# Side-chain swaps in a minibinder against a tRNA-binding domain

The target is a tRNA-binding domain-containing protein. Its site combines strands and loops, with hydrophobic side chains, lysines and exposed backbone groups.

Target sequence: MEEVRPAPVKPAIGFDVLDRIDIRVGTIEDVQDVKGSDKLIRMRVNFGDHTRTIFSGMKKERKDCRELVGTQTLFVVNLEPKKMMGEVSEGMIFDIGYADGILPALPVPERPVPNGARLG

Starting minibinder, 91 residues: SEIEKLFDLLVNNPEEREEAADKLIMYFFDDDLDAFETLSRLIEEEEDEDKRSILVEFYVEYINGAIGMIGFPGDPEVLRAYYDLKAVASR

Predicted structure:
């Protein structure tokens, strides 16, 4: 009688698949609404030796997404860049539970770490 | 419809293709059900291989992966339409 059940586990992968994924800690330094969009926000994220623009559809998850400024969280940094709104999105934020239909939460480091630190 | 006009420009007007793509992308990013369903239908109905390839390439370049990067649609009907589109575009 559980109201939420975890999704089935996806098919197994080889380690080489995981090893090709580059996940890093970044600090969200700026968050802006995207004009004309009900869903998108634009973030500037600091990875230590550079910053990136990253778009995410999390606008409705919080009353004011600017509260995320200063937060360290996890990003995939080696996805093919995608053009969005005349700019290029250069990564993906992880949003816990988004695909499970619950109110999402960001993964955060147990303690502060240097920006650009790699997962794994 | 506006979405159909934009796809017509995308496929048939190389000079306006990039601008049409930019406008179309916003419909998908805002979870517009009609956008997903229209692209699926156009890919399935298009008999000209070159024109169908333009539509599939639009999906691959702008939609595939990008929806995941910003977050999949929360509306079950839109999410189903997205997966139907993915199947159609992947054959």
């Amino acid at each position: 009688m559980e109201e939420v059940r975890p999704a089935p586990v996806k098919p197994a992968i080889g380690f080489d698949v995981l090893d090709r994924i580059d996940i890093r800690v970044g600090t969200i330094e700026d968050v802006q609404d995207v004009k004309g969009s009900d869903k998108l926000i634009r973030m500037r994220v600091n990875f230590g030796d550079h910053t990136r623009t990253i778009f995410s559809g999390m606008k409705k998850e919080r009353k004011d997404c600017r509260e995320l400024v200063g937060t360290q969280t996890l990003f995939v940094v080696n996805l093919e860049p995608k053009k969005m709104m005349g700019e290029v999105s250069e990564g993906m934020i992880f949003d816990i539970g988004y695909a499970d239909g619950i109110l999402p939460a960001l993964p955060v480091p147990e303690r502060p770490v240097p920006n650009g630190a790699r997962l794994g | 419809s506006e979405i159909e006009k934009l796809f017509d420009l995308l496929v048939n007007n190389p000079e306006e293709r990039e601008e049409a793509a930019d406008k179309l992308i916003m419909y998908f990013f805002d979870d517009d059900l009609d956008a997903f369903e229209t692209l699926s239908r156009l890919i399935e109905e298009e008999e000209d291989e070159d024109k169908r390839s333009i539509l599939v390439e639009f999906y691959v370049e702008y939609i595939n992966g990008a929806i995941g990067m910003i977050g999949f649609p929360g509306d079950p009907e839109v999410l189903r339409a997205y997966y139907d589109l993915k199947a159609v575009a992947s054959r």

All structures and outcomes here are computational predictions, and none has been tested experimentally.

In the starting binder, helix 2 lays Met26 against target Ser37 and Met85, and Phe29 against target Leu40 and Met84. Binder Asp30 hydrogen-bonds to target Ser37, while binder Glu18 and Asp31 form salt bridges with target Lys83 and Lys39, respectively. Helix 5 contributes Ala66, Met69 and Ile70, and its flanking loops add backbone hydrogen bonds.

Each variant is made from, and compared with, the best design so far, called the reference. Swaps always refer to the binder and are carried forward only where stated.

## Helices 2 and 5 around target Leu40 and Met84

Variant 1, p.Phe29Trp + p.Asp31Gln, is predicted to impair binding. No reliable complex emerges, so the new contacts are unknown. Tryptophan may be too large for the space at target Leu40 and Met84, and neutral glutamine cannot keep the salt bridge to target Lys39.

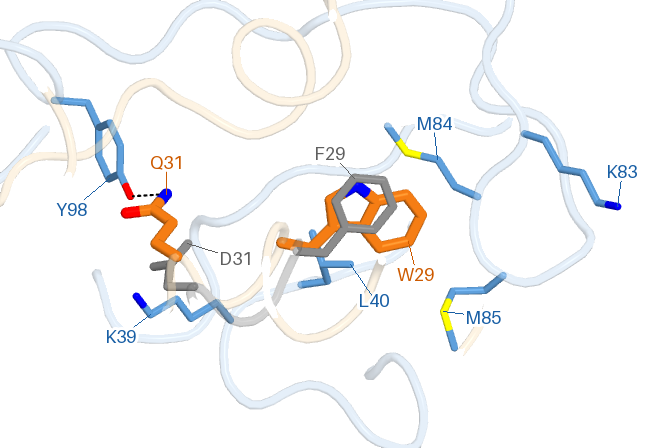
The swaps p.Phe29Trp + p.Asp31Gln near target Lys39, Leu40 and Met84, with old side chains gray, new ones orange and target residues blue. Throughout, dashed lines are the polar contacts of just the one model drawn; a bond that most other predictions lack is treated as absent in the text.

Variant 2, p.Asn64Ser + p.Met69Ile + p.Ile70Ala, ranks far lower. In the reference, binder Asn64 makes a backbone hydrogen bond to target Lys82, Met69 lies against target Leu79 and Lys82, and Ile70 nestles among target Leu40, Phe55, Ser56 and Met84. The variant cannot be placed with confidence, perhaps partly because alanine leaves that largely hydrophobic pocket underfilled.

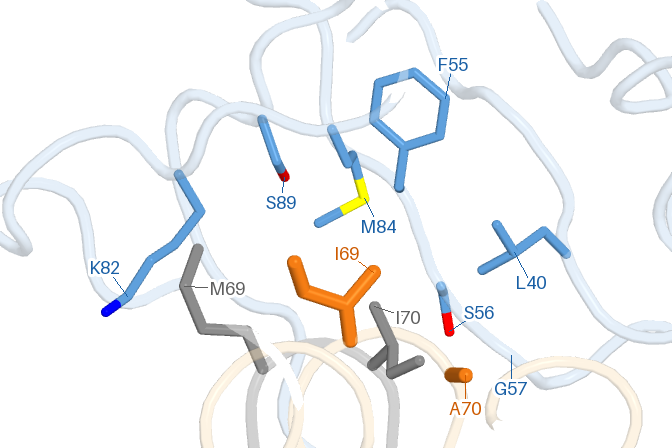
The swaps p.Met69Ile + p.Ile70Ala with target Leu40, Phe55, Lys82 and Met84.

With p.Ile25Val + p.Asp31Glu + p.Ile70Met, variant 3 ranks lower, and its docking is uncertain. Binder Ile25 has no stable contact to lose, and glutamate preserves the charge facing target Lys39. A poor fit of the longer, unbranched methionine at position 70 is therefore plausible, though not isolated.

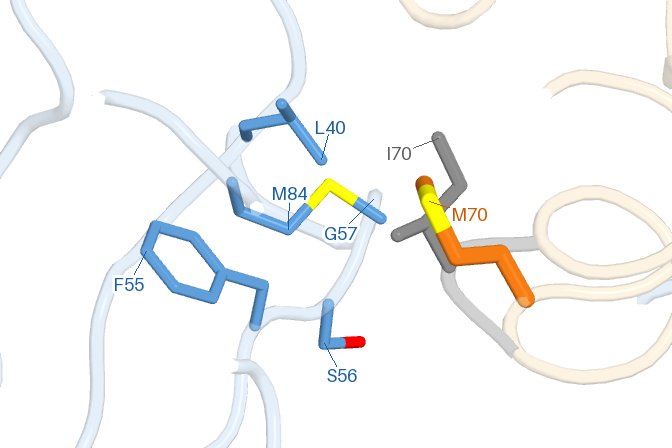
The swap p.Ile70Met among target Leu40, Phe55, Ser56 and Met84.

Variant 4 combines p.Met26Asn + p.Met69Val + p.Gly71Ile and is predicted to impair binding severely. No dependable arrangement is found. Shortening both methionines could remove packing, while isoleucine could crowd the loop where the backbone of binder Gly71 bonds to target Lys39.

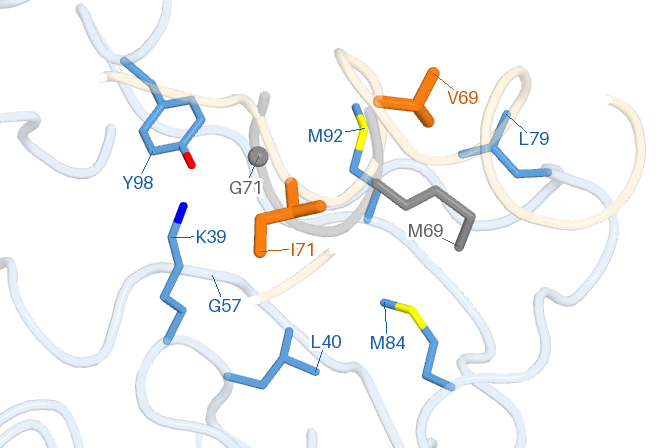
The swaps p.Met69Val + p.Gly71Ile with target Lys39, Leu79, Met84 and Tyr98.

## The target's Met85 loop and neighboring surfaces

Variant 5, p.Asp22Asn + p.Ile25Asn, is predicted to improve binding. Previously, binder Asp22 only grazes target Lys83 and Ile25 has no persistent partner. Now Asn22 and Asn25, both on helix 2, hydrogen-bond to the backbone of target Gly86 and Met85, respectively. Binder Met69 also gains target Met84, although the Glu18 salt bridge disappears. Amides suit exposed loop backbone, which may explain the gain. Both swaps enter the reference.

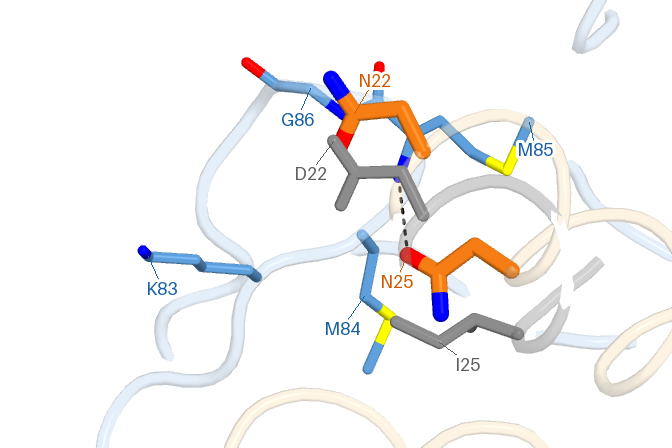
The swaps p.Asp22Asn + p.Ile25Asn beside target Lys83, Met85 and Gly86.

Variant 6, p.Ile70Val + p.Ser90Glu, ranks lower. Binder Val70 keeps the same pocket partners and the backbone-to-backbone hydrogen bond with target Gly57. Binder position 90, on helix 6, has no lasting contact before or after. The contacts do not explain the decline.

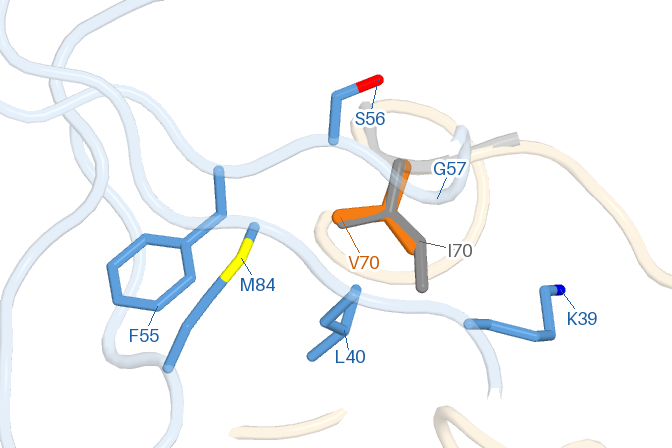
The swap p.Ile70Val with target Leu40, Phe55, Gly57 and Met84.

For variant 7, p.Glu16Lys + p.Phe29Val, the prediction is impaired binding. Neither residue at binder position 16 engages the target steadily. Val29 retains target Leu40 but no longer reaches target Met84, which binder Met69 also loses. Valine seems too short to span this hydrophobic patch.

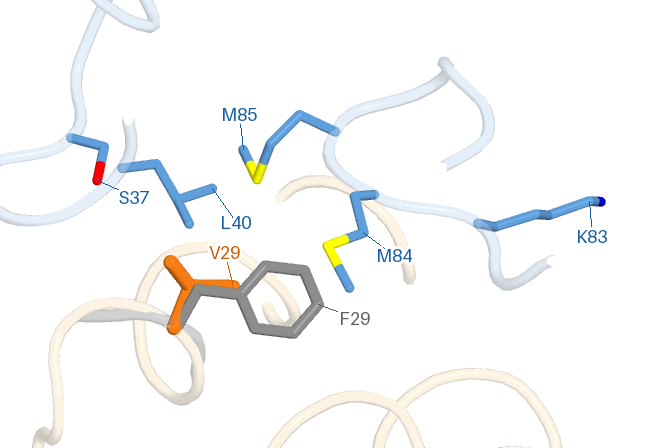
The swap p.Phe29Val near target Leu40, Met84 and Met85.

Variant 8, p.Asn25His + p.Asn64Phe + p.Phe72Trp, ranks much lower. The replaced residues take part in hydrogen bonds with target Met85, Lys82 and Tyr98, respectively, each involving backbone. Bulkier rings might disturb these close approaches, but the modelled complex is too uncertain to tell.

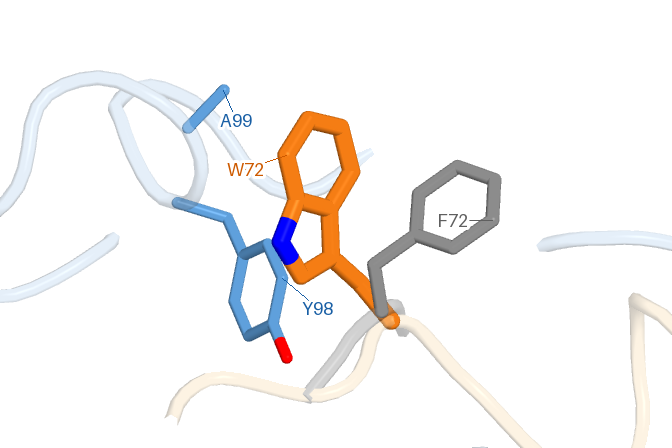
The swap p.Phe72Trp beside target Tyr98 and Ala99, with the variant overlaid on the reference pose.

## The target's Tyr98 and Ser37 loops

Variant 9, p.Met26Leu + p.Ile70Val + p.Gly74Leu, ranks higher. In the binder loop, Leu74 rests on target Tyr98 and Ala99, where glycine has no steady contact. Leu26 keeps target Met85 but leaves Gly36 and Ser37, Val70 preserves the pocket contacts, and binder Gly71 loses its bond to target Lys39. The added hydrophobic packing is a plausible source of the gain, though no swap is tested alone. All three are carried forward.

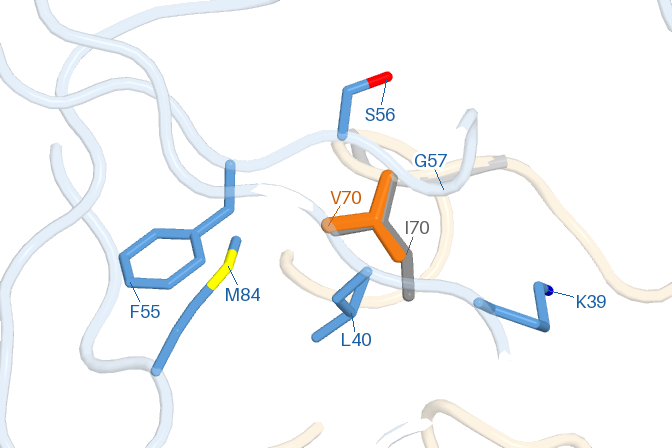
The swap p.Ile70Val surrounded by target Lys39, Leu40, Phe55 and Met84.

In variant 10, p.Asn25Phe + p.Leu74Tyr is predicted to impair binding greatly. Binder Tyr74 still lies on target Tyr98 and Ala99, but Phe25 loses the hydrogen bond to target Met85 and only skims the surface. Binder Asn22 loses its bond to target Gly86, and Phe29 shifts from target Met84 and Met85 toward Lys39 and Gly57. This suggests that helix 2 is pushed off the target's Met85 loop.

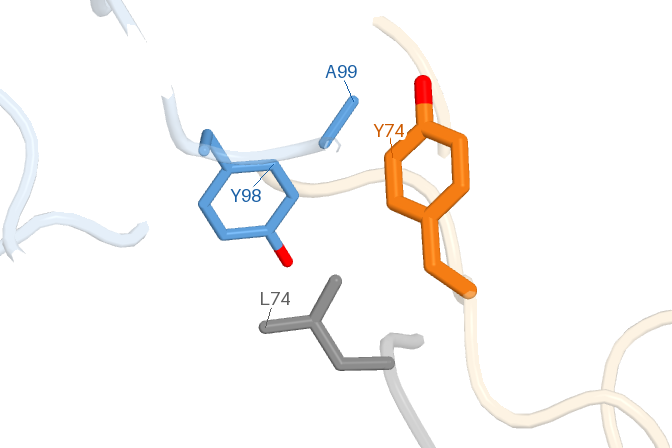
The swap p.Leu74Tyr beside target Tyr98 and Ala99.

Variant 11, p.Asp30Glu + p.Phe72Met, is predicted to improve binding. Like aspartate, binder Glu30 hydrogen-bonds to target Ser37 and the Asp38 backbone, and stays near the negative charge of Asp38. Its packing moves from target Asp38 to Lys39, and the bond to the Lys39 backbone is lost. Binder Met72 keeps the backbone bond to target Tyr98. The longer acid may fit this loop better, but either swap could be responsible. The reference takes both.

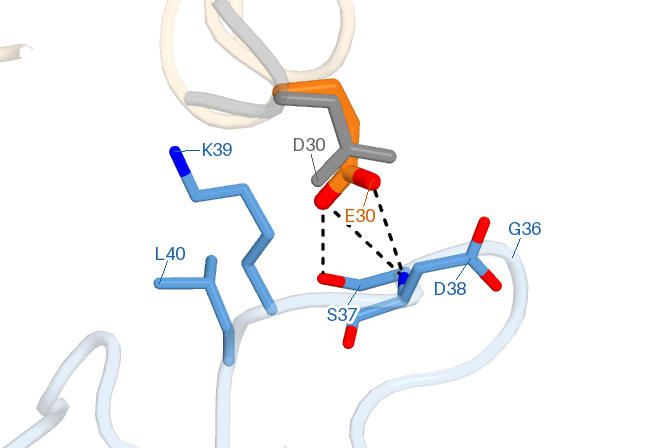
The swap p.Asp30Glu with target Ser37, Asp38 and Lys39.

Variant 12, p.Leu26Asn + p.Gly71Phe, ranks far lower. Binder Leu26 sits against target Gly36 and Ser37 in the current reference, whereas Asn26 meets target Met85. Phe71 reaches target Gly57, Met58, Met92, Ile93, Asp95 and Tyr98, where glycine merely brushes Tyr98. Meanwhile, binder Asn22 and Asn25 stop packing against target Met85. The ring's broad contact may reflect crowding more than fit.

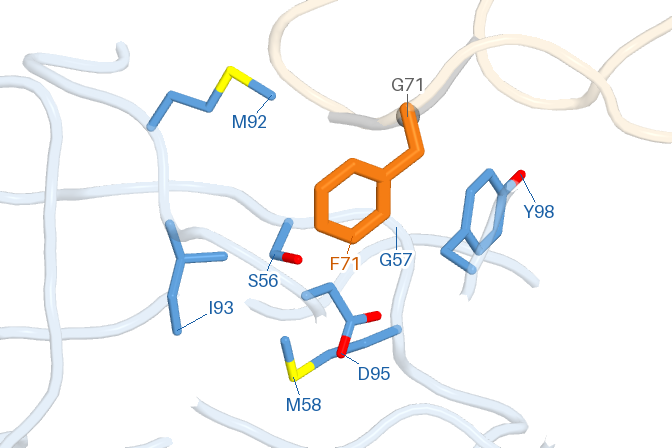
The swap p.Gly71Phe among target Gly57, Met58, Met92 and Tyr98.

## Target Met84, Met85 and the adjoining strands

With p.Asn22Asp + p.Asn25Ser, variant 13 ranks about level with the reference, which is retained. Binder Asp22 keeps the packing on target Met85 and the bond to the Gly86 backbone. Ser25 loses its hydrogen bond and scarcely reaches target Met85, so that bond appears dispensable in this setting.

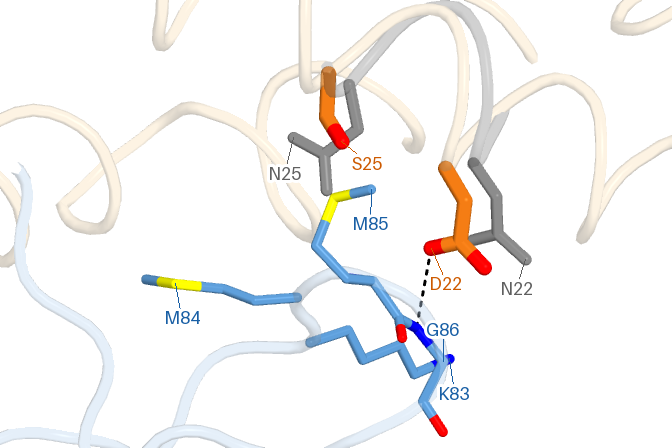
The swaps p.Asn22Asp + p.Asn25Ser near target Met85 and Gly86.

Variant 14, p.Phe29Ile + p.Glu61Lys, is predicted to impair binding. Binder Ile29 gains a backbone bond to target Lys39 but loses target Met84. Packing also lapses between binder Asn22 and Asn25 and target Met85, and between binder Glu30 and target Lys39. Position 61, on helix 4, only grazes target Lys82 and Lys83 either way. Loss of the ring may matter, as may a positive charge near those lysines.

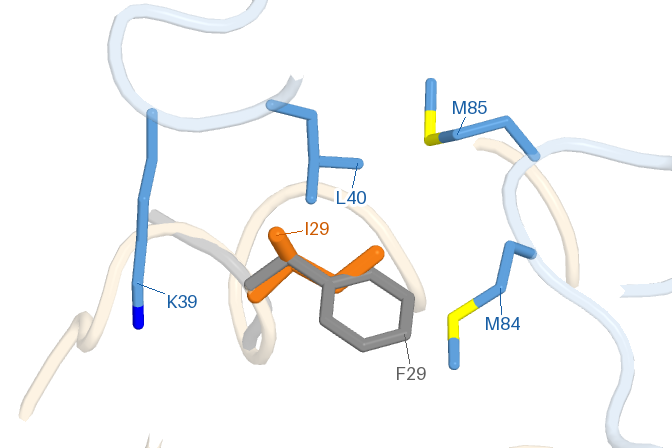
The swap p.Phe29Ile with target Lys39, Leu40, Met84 and Met85.

Variant 15 carries p.Val70Trp + p.Gly71Ile and ranks much lower. It has no trustworthy placement. Tryptophan probably overfills the pocket at target Leu40 and Phe55, and isoleucine may restrict a backbone turn that glycine permits.

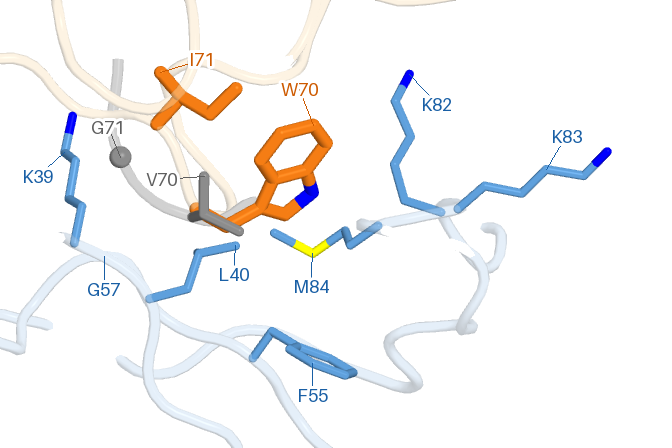
The swaps p.Val70Trp + p.Gly71Ile near target Leu40, Phe55, Gly57 and Met84.

Variant 16, p.Phe29Leu + p.Val70Ser, ranks lower. Binder Leu29 keeps the ring's partners and adds a backbone bond to target Lys39. Ser70 holds target Gly57 and Met84 but gives up Leu40, Phe55 and Ser56. Binder Asn25 and Met69 lose packing on target Met85 and Met84, respectively. A small polar side chain seems a poor filler for the pocket, even with the backbone bond intact.

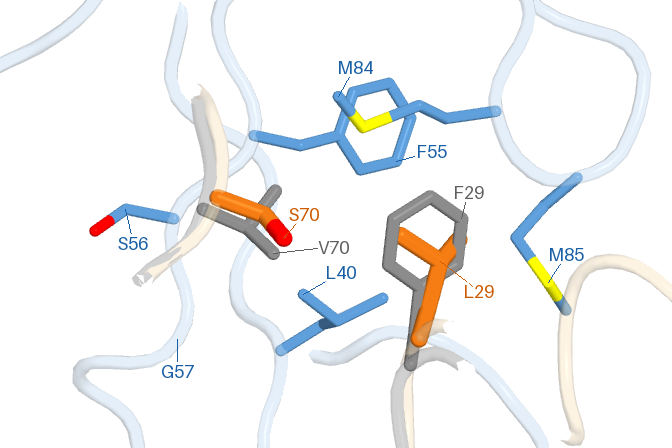
The swaps p.Phe29Leu + p.Val70Ser with target Leu40, Phe55, Met84 and Met85.

In variant 17, p.Glu61Asp + p.Met69Gly is predicted to impair binding sharply. Binder Glu61 is peripheral, whereas Met69 stretches across target Leu79, Lys82, Met84, Ser89 and Gly91. The variant's position is unresolved, but glycine removes that side chain entirely and may also loosen helix 5.

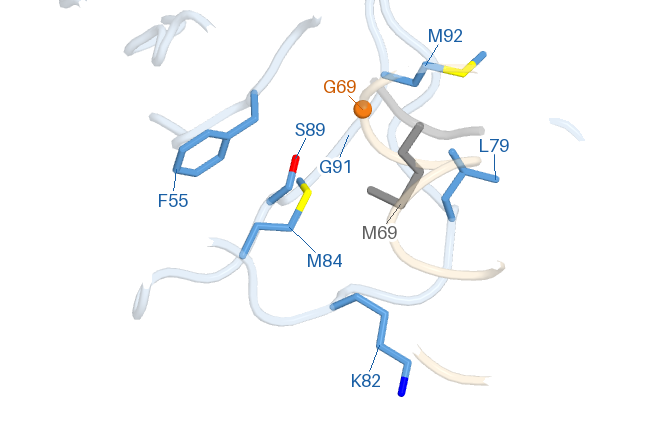
The swap p.Met69Gly among target Leu79, Lys82, Met84 and Ser89.

## The whole interface

The best design is variant 11, which ranks far higher than the start. It carries p.Asp22Asn + p.Ile25Asn + p.Met26Leu + p.Asp30Glu + p.Ile70Val + p.Phe72Met + p.Gly74Leu, and its interface is predicted with confidence.

Final sequence: SEIEKLFDLLVNNPEEREEAANKLNLYFFEDDLDAFETLSRLIEEEEDEDKRSILVEFYVEYINGAIGMVGMPLDPEVLRAYYDLKAVASR

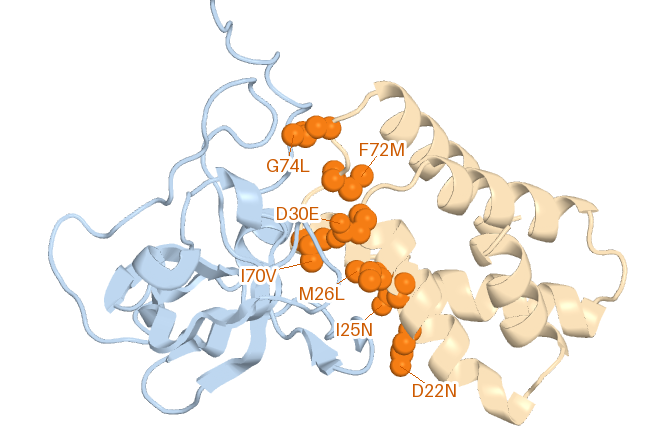
The final complex, with the target pale blue, the binder pale orange and side chains that differ from the start as orange spheres.

The predictions favor a hydrophobic center around target Leu40, Phe55 and Met84, supplied by binder Phe29, the long side chain of Met69, and valine or isoleucine at 70, whose backbone pairs with target Gly57. At the edges, they favor small polar residues at binder positions 22 and 25 facing the target's Met85 loop, acids at 30 and 31 facing target Ser37 and Lys39, and leucine at 74 against target Tyr98 and Ala99.

They disfavor replacing binder Phe29, shortening Met69, putting a tiny, polar or oversized residue at 70, and adding rings at 25 or bulk at Gly71. Because every variant combines swaps, these preferences for individual positions remain inferences.